Researcher: The target is a MerR family transcriptional regulator from Actinomycetes, possibly a single domain: MTTVYALAVPARLSLDRFARQANLHPVMVRRYVALGLLDCSRDAAGELWFSPAAVRRVARVQRLHTDLSLNYTAIGLVMDLLDRVDELESALRRSQARGHEPADPEVPGSAA

The starting design is a 69-residue minibinder: MPETAEERIERRLRALAASYRQYRETGESPDEDDRMTEANVRLLRALRAAPRGHSDEFAEVLREILRVR

How does it sit?

Modeller: Its three helices cover a largely hydrophobic patch including the target's Ala74, Leu77, Val78 and Leu81. Binder Arg8 and Arg12 form salt bridges with target Asp80, while the loop after helix 1 hydrogen-bonds along the target's Ser69 to Thr73 stretch. All structures here are computer models, and every binding effect is predicted from them, not measured.

Researcher: Each candidate mutates the template, our best design so far. What does Arg69Ala do?

Modeller: It is predicted to bind more tightly and becomes the template. The binder's terminal arginine only grazes target Arg63, whereas alanine hydrogen-bonds to it through the backbone. Removing a positive charge beside another plausibly helps. Binder Arg12 also gains a hydrogen bond to target Leu35's backbone.

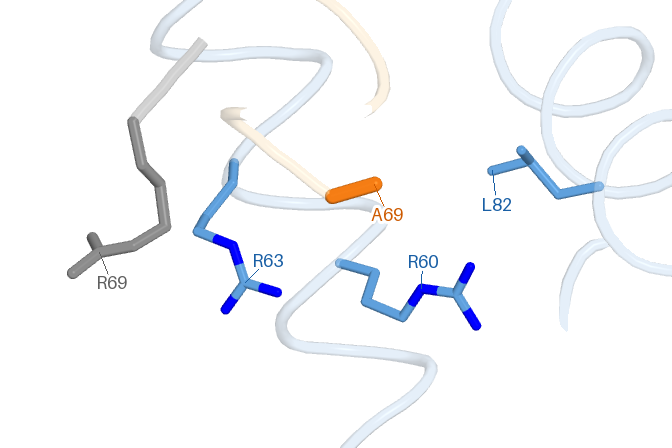
Arg69Ala near target Arg60, Arg63 and Leu82, old binder overlaid on the new pose, with the old side chain gray, the new orange and target residues blue. Only one of the repeated predictions is pictured each time, with dashes for its possible hydrogen bonds; the text goes by what most predictions agree on, which may be fewer bonds.

Researcher: And Ile65Glu, in helix 3?

Modeller: Predicted binding is far weaker, with no reliable pose. The isoleucine rests against target Val78, and a carboxylate is probably costly to bury on that greasy surface.

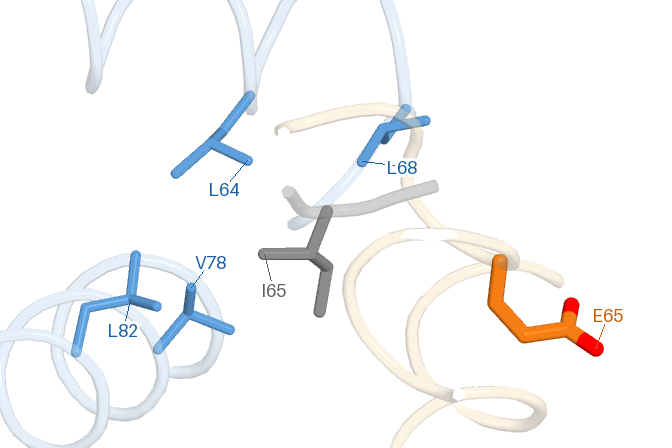
Ile65Glu overlaid on the earlier pose, with target Leu64, Leu68, Val78 and Leu82.

Researcher: What about Glu6Leu/Asp33Ile/Arg35Glu/Leu47Glu?

Modeller: This candidate is predicted to bind much more weakly and finds no dependable placement. It removes the salt bridges from Glu6 to target Arg84 and from Asp33 to target Arg31, and puts a charge where Leu47 meets target Leu77. Any of these could contribute.

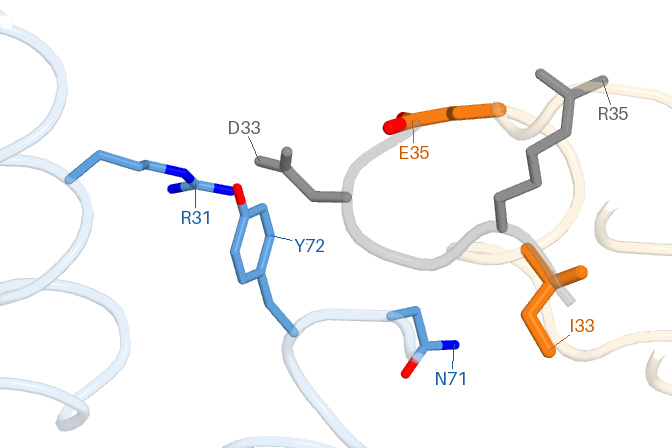
Asp33Ile and Arg35Glu overlaid on the earlier pose, with target Arg31, Asn71 and Tyr72.

Researcher: How does Ile9Gly/Arg12Lys/Leu13Val/Arg35Gln fare?

Modeller: Far weaker binding is predicted, and its position is uncertain. In helix 1, Ile9, Arg12 and Leu13 all touch target Leu77. Glycine and valine offer less surface, and lysine keeps arginine's charge but has less scope for hydrogen bonding. Their separate effects are unknown.

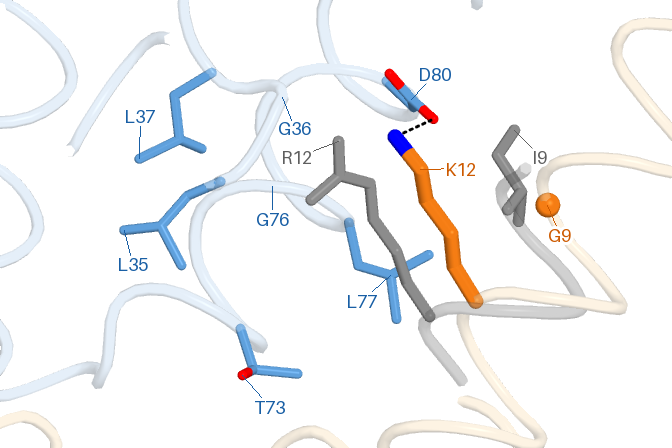
Arg12Lys and Ile9Gly, with target Leu35, Gly36, Leu37, Thr73, Gly76, Leu77 and Asp80.

Researcher: What happens with Asn40Ser, in helix 2?

Modeller: It is predicted to bind much more tightly, so it becomes the template. Asparagine lies against target Leu70 and Asn71, hydrogen-bonding to Asn71's backbone. Serine keeps that bond and adds one to the side chain. Its smaller size may let the surfaces settle together: binder Leu16 now reaches target Thr73 and Asp34 leans on target Asn71, although Asp33 loses target Tyr72 and Ile9 loses target Leu77.

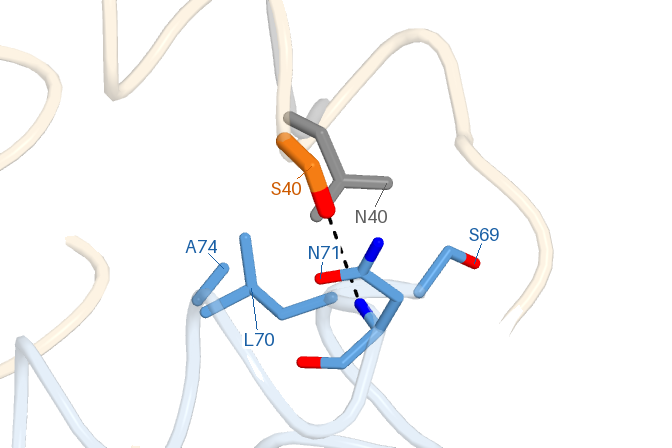
Asn40Ser, with target Ser69, Leu70, Asn71 and Ala74.

Researcher: And Leu47Tyr, further along that helix?

Modeller: Predicted binding is essentially unchanged, so leucine stays. It touches target Leu77 and Leu81, while tyrosine keeps only Leu81, and binder Leu13 also loses target Leu77. The ring seems tolerated without adding anything.

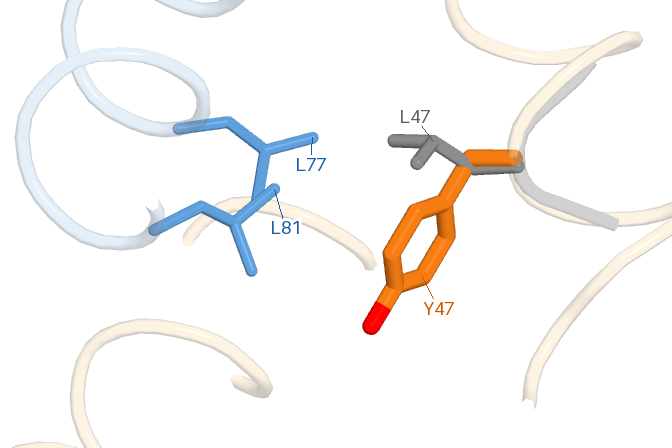
Leu47Tyr, with target Leu77 and Leu81.

Researcher: What about Arg8Tyr/Leu13Met/Asp34Ser/Ala69Ser?

Modeller: The prediction is much weaker binding, without a convincing pose. Tyrosine cannot replace Arg8's salt bridge to target Asp80, and serine may be too short for Asp34's hydrogen bonds to target Tyr72 and Thr73. Both are suspects, but neither is isolated.

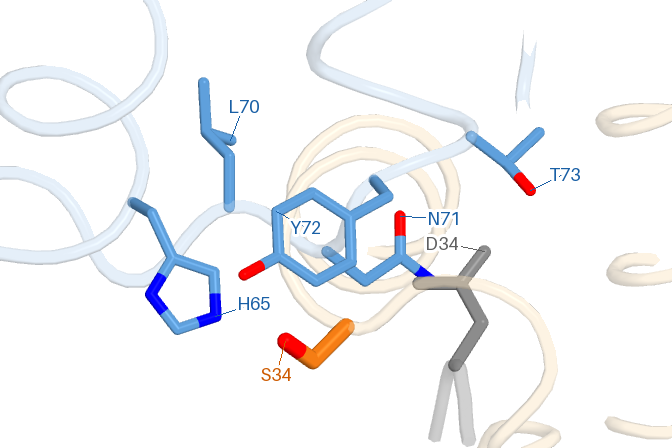
Asp34Ser overlaid on the earlier pose, with target His65, Leu70, Asn71, Tyr72 and Thr73.

Researcher: And Glu6Asp/Leu13Trp/Leu47Phe/Ile65Arg?

Modeller: It is predicted to bind far more weakly. Asp6 gains a salt bridge to target Arg84, Trp13 still touches target Leu77, and binder Leu62 reaches target Leu82. However, Phe47 loses target Leu77 and Leu81, and Arg65 loses target Val78. That lost hydrophobic packing may outweigh the gains.

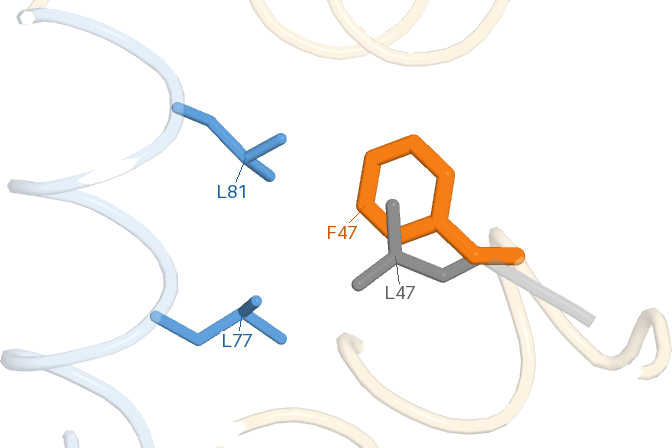
Leu47Phe, with target Leu77 and Leu81.

Researcher: What does Leu43Val do in helix 2?

Modeller: It is predicted to bind about as tightly as the template, which stays. Leucine only brushes target Leu70, Ala74 and Val78, while valine sits against Val78. Either aliphatic side chain seems adequate.

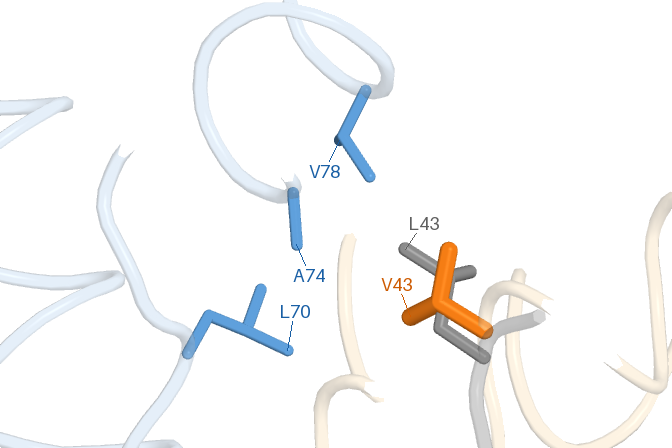
Leu43Val, with target Leu70, Ala74 and Val78.

Researcher: How about Ala5Asn/Asp34Trp/Thr37Gln/Leu66Asn?

Modeller: Binding is predicted to weaken sharply. Trp34 abandons the hydrogen bonds to target Tyr72 and Thr73, Gln37 loses target Ser69, and Asn66 hardly reaches target Leu82. Binder Arg35 also loses its backbone bond to target Asn71. The larger side chains probably disturb the loop, and new contacts from binder Glu32 and Met36 apparently cannot compensate.

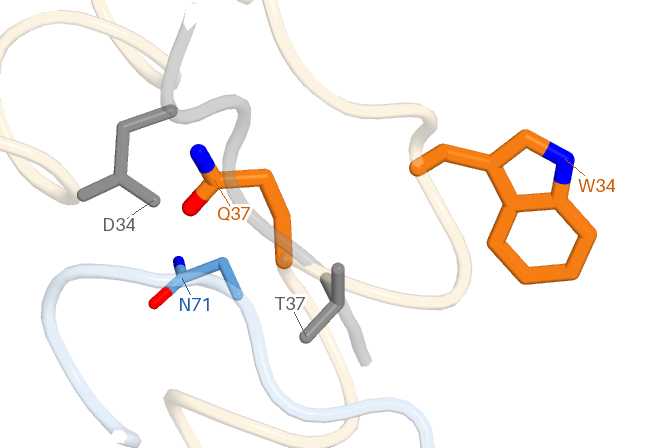
Asp34Trp and Thr37Gln near target Asn71, with the old binder overlaid on the new pose.

Researcher: And Asp33Leu/Arg35Pro/Leu43Val/Leu66Arg?

Modeller: Tighter binding is predicted, and all four mutations enter the template. Arg66 keeps leucine's contact with target Leu82 and adds salt bridges to target Asp86 and Glu89. Leu33 lies against target Arg31 and makes a backbone hydrogen bond, where aspartate was only skimming it. Pro35 retains the backbone bond to target Asn71 and may stiffen the loop. Leu43Val was neutral alone, so the gain probably lies among the other three.

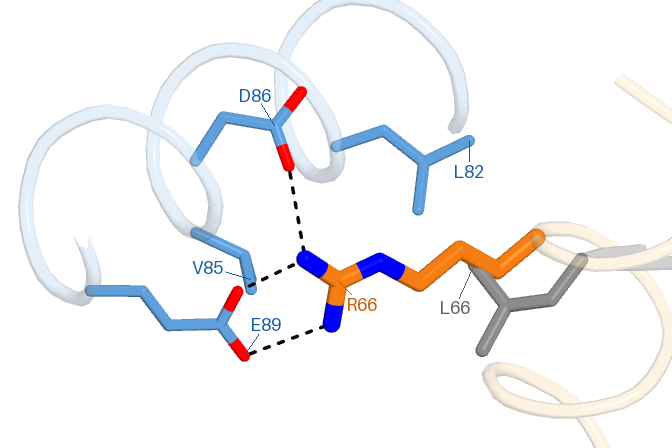
Leu66Arg, with target Leu82, Val85, Asp86 and Glu89.

Researcher: What about Leu13Phe by itself?

Modeller: Predicted binding hardly moves, and leucine stays. Both side chains cover target Leu77, suggesting there is room for a ring but little reward. Binder Ile65 also picks up target Leu64.

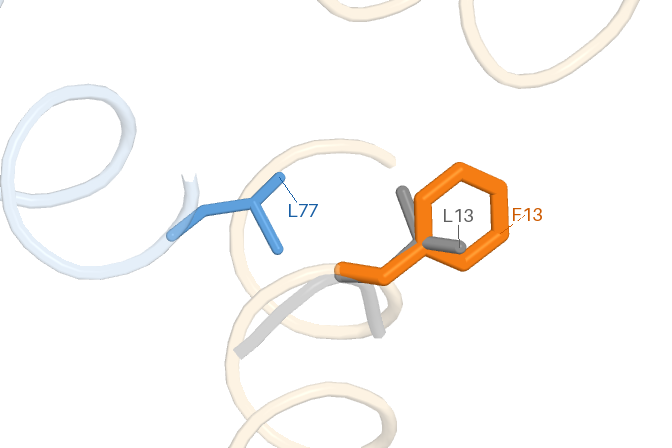
Leu13Phe, with target Leu77.

Researcher: And Tyr23Ser, in helix 1?

Modeller: It is predicted to bind much more weakly, with no trustworthy pose. The contacts do not explain this, since Tyr23 has no lasting contact with the target. It may support the binder's own fold.

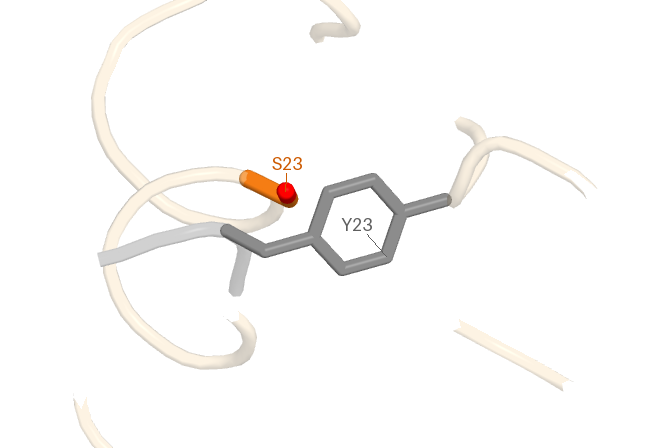
Tyr23Ser, with no target residue close enough to draw.

Researcher: What does Arg12Leu do?

Modeller: Far weaker binding is predicted, and no clear pose emerges. Arginine lies across target Gly76 and Leu77, hydrogen-bonds to target Gly36's backbone and pairs with target Asp80. Leucine could supply only the packing, so those polar links probably matter.

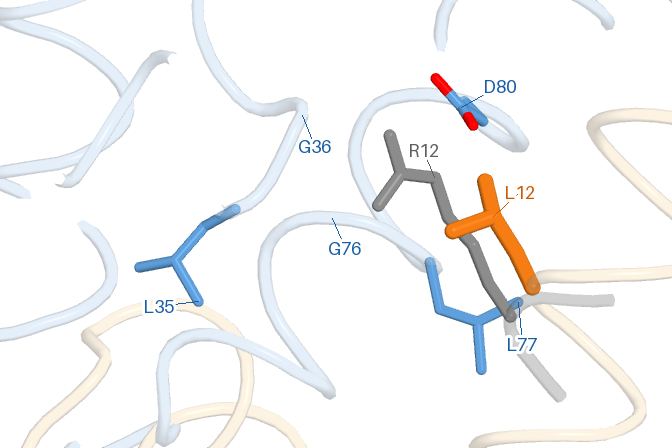
Arg12Leu overlaid on the earlier pose, with target Leu35, Gly36, Gly76, Leu77 and Asp80.

Researcher: And Ile65Val?

Modeller: This candidate is predicted to bind about equally well, so isoleucine stays. Valine keeps target Val78 and trades target Leu68 for Leu64 and Leu82. Given the glutamate result, hydrophobic character seems more important here than exact size.

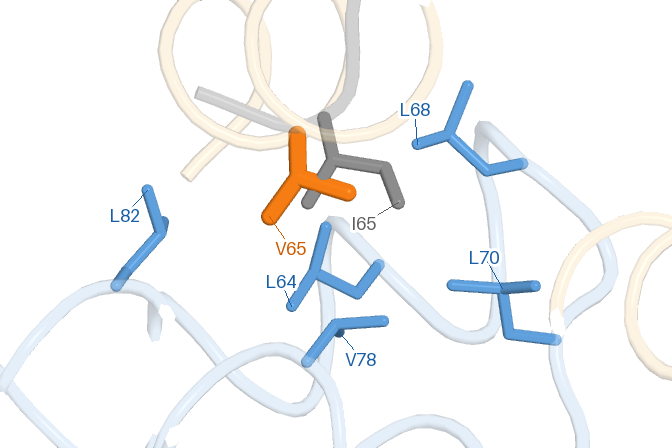
Ile65Val, with target Leu64, Leu68, Leu70, Val78 and Leu82.

Researcher: What about Leu33Asn/Ser40Lys/Glu64Val/Arg66Ala?

Modeller: It is predicted to bind far more weakly and cannot be placed reliably. Lysine probably crowds the spot where Ser40 meets target Asn71, and Ala66 cannot form salt bridges with target Asp86 and Glu89. Leu33's contact with target Arg31 and Glu64's with target Leu68 are also at risk, so no single cause stands out.

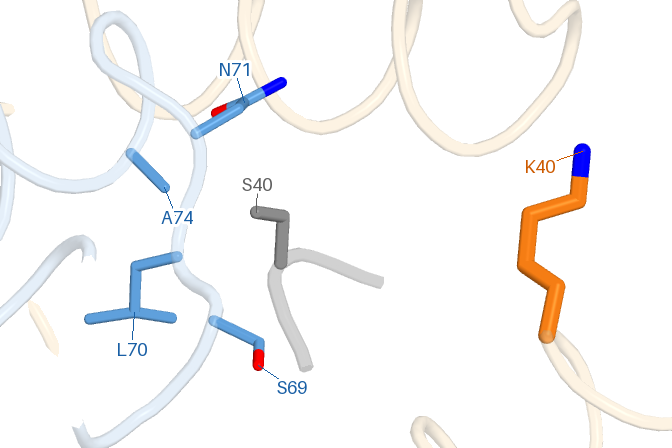
Ser40Lys overlaid on the earlier pose, with target Ser69, Leu70, Asn71 and Ala74.

Researcher: Which design is best overall?

Modeller: The one carrying Asp33Leu/Arg35Pro/Asn40Ser/Leu43Val/Leu66Arg/Arg69Ala. It has a confidently modelled interface and is predicted to bind much more tightly than the start.

Its sequence is: MPETAEERIERRLRALAASYRQYRETGESPDELDPMTEASVRVLRALRAAPRGHSDEFAEVLREIRRVA

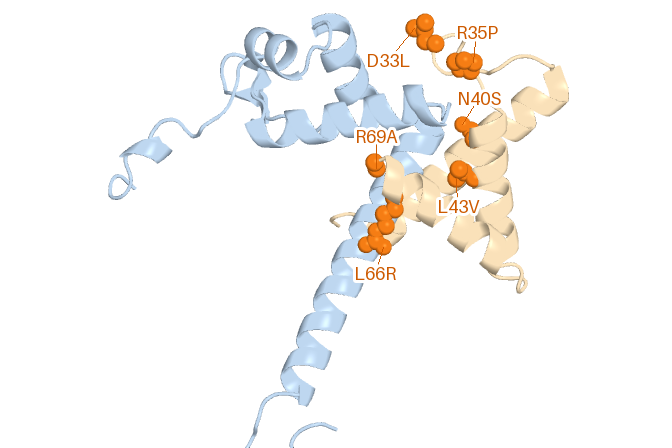
The final complex, with the target pale blue, the binder pale orange and the side chains that differ from the start as orange spheres.

Researcher: So what does this target want from a binder?

Modeller: The predictions favor hydrophobic side chains at binder positions 9, 13, 43, 47 and 65, covering target Leu77, Val78 and Leu81, with some freedom of size. They favor arginine at 12, joining Arg8 at target Asp80, and a small hydroxyl at 40 against target Asn71. Binder Asp34 and Thr37 supply the neighboring hydrogen bonds, and alanine suits position 69 beside target Arg63. Arginine at 66, facing target Asp86 and Glu89, is favored as part of a group with Leu33 and Pro35.

They argue against a charge at 65, leucine at 12, and shrinking Tyr23 to serine, even though it lies off the interface. Less certainly, since the evidence comes from combined mutations, they disfavor bulky replacements at 34, 37 and 40.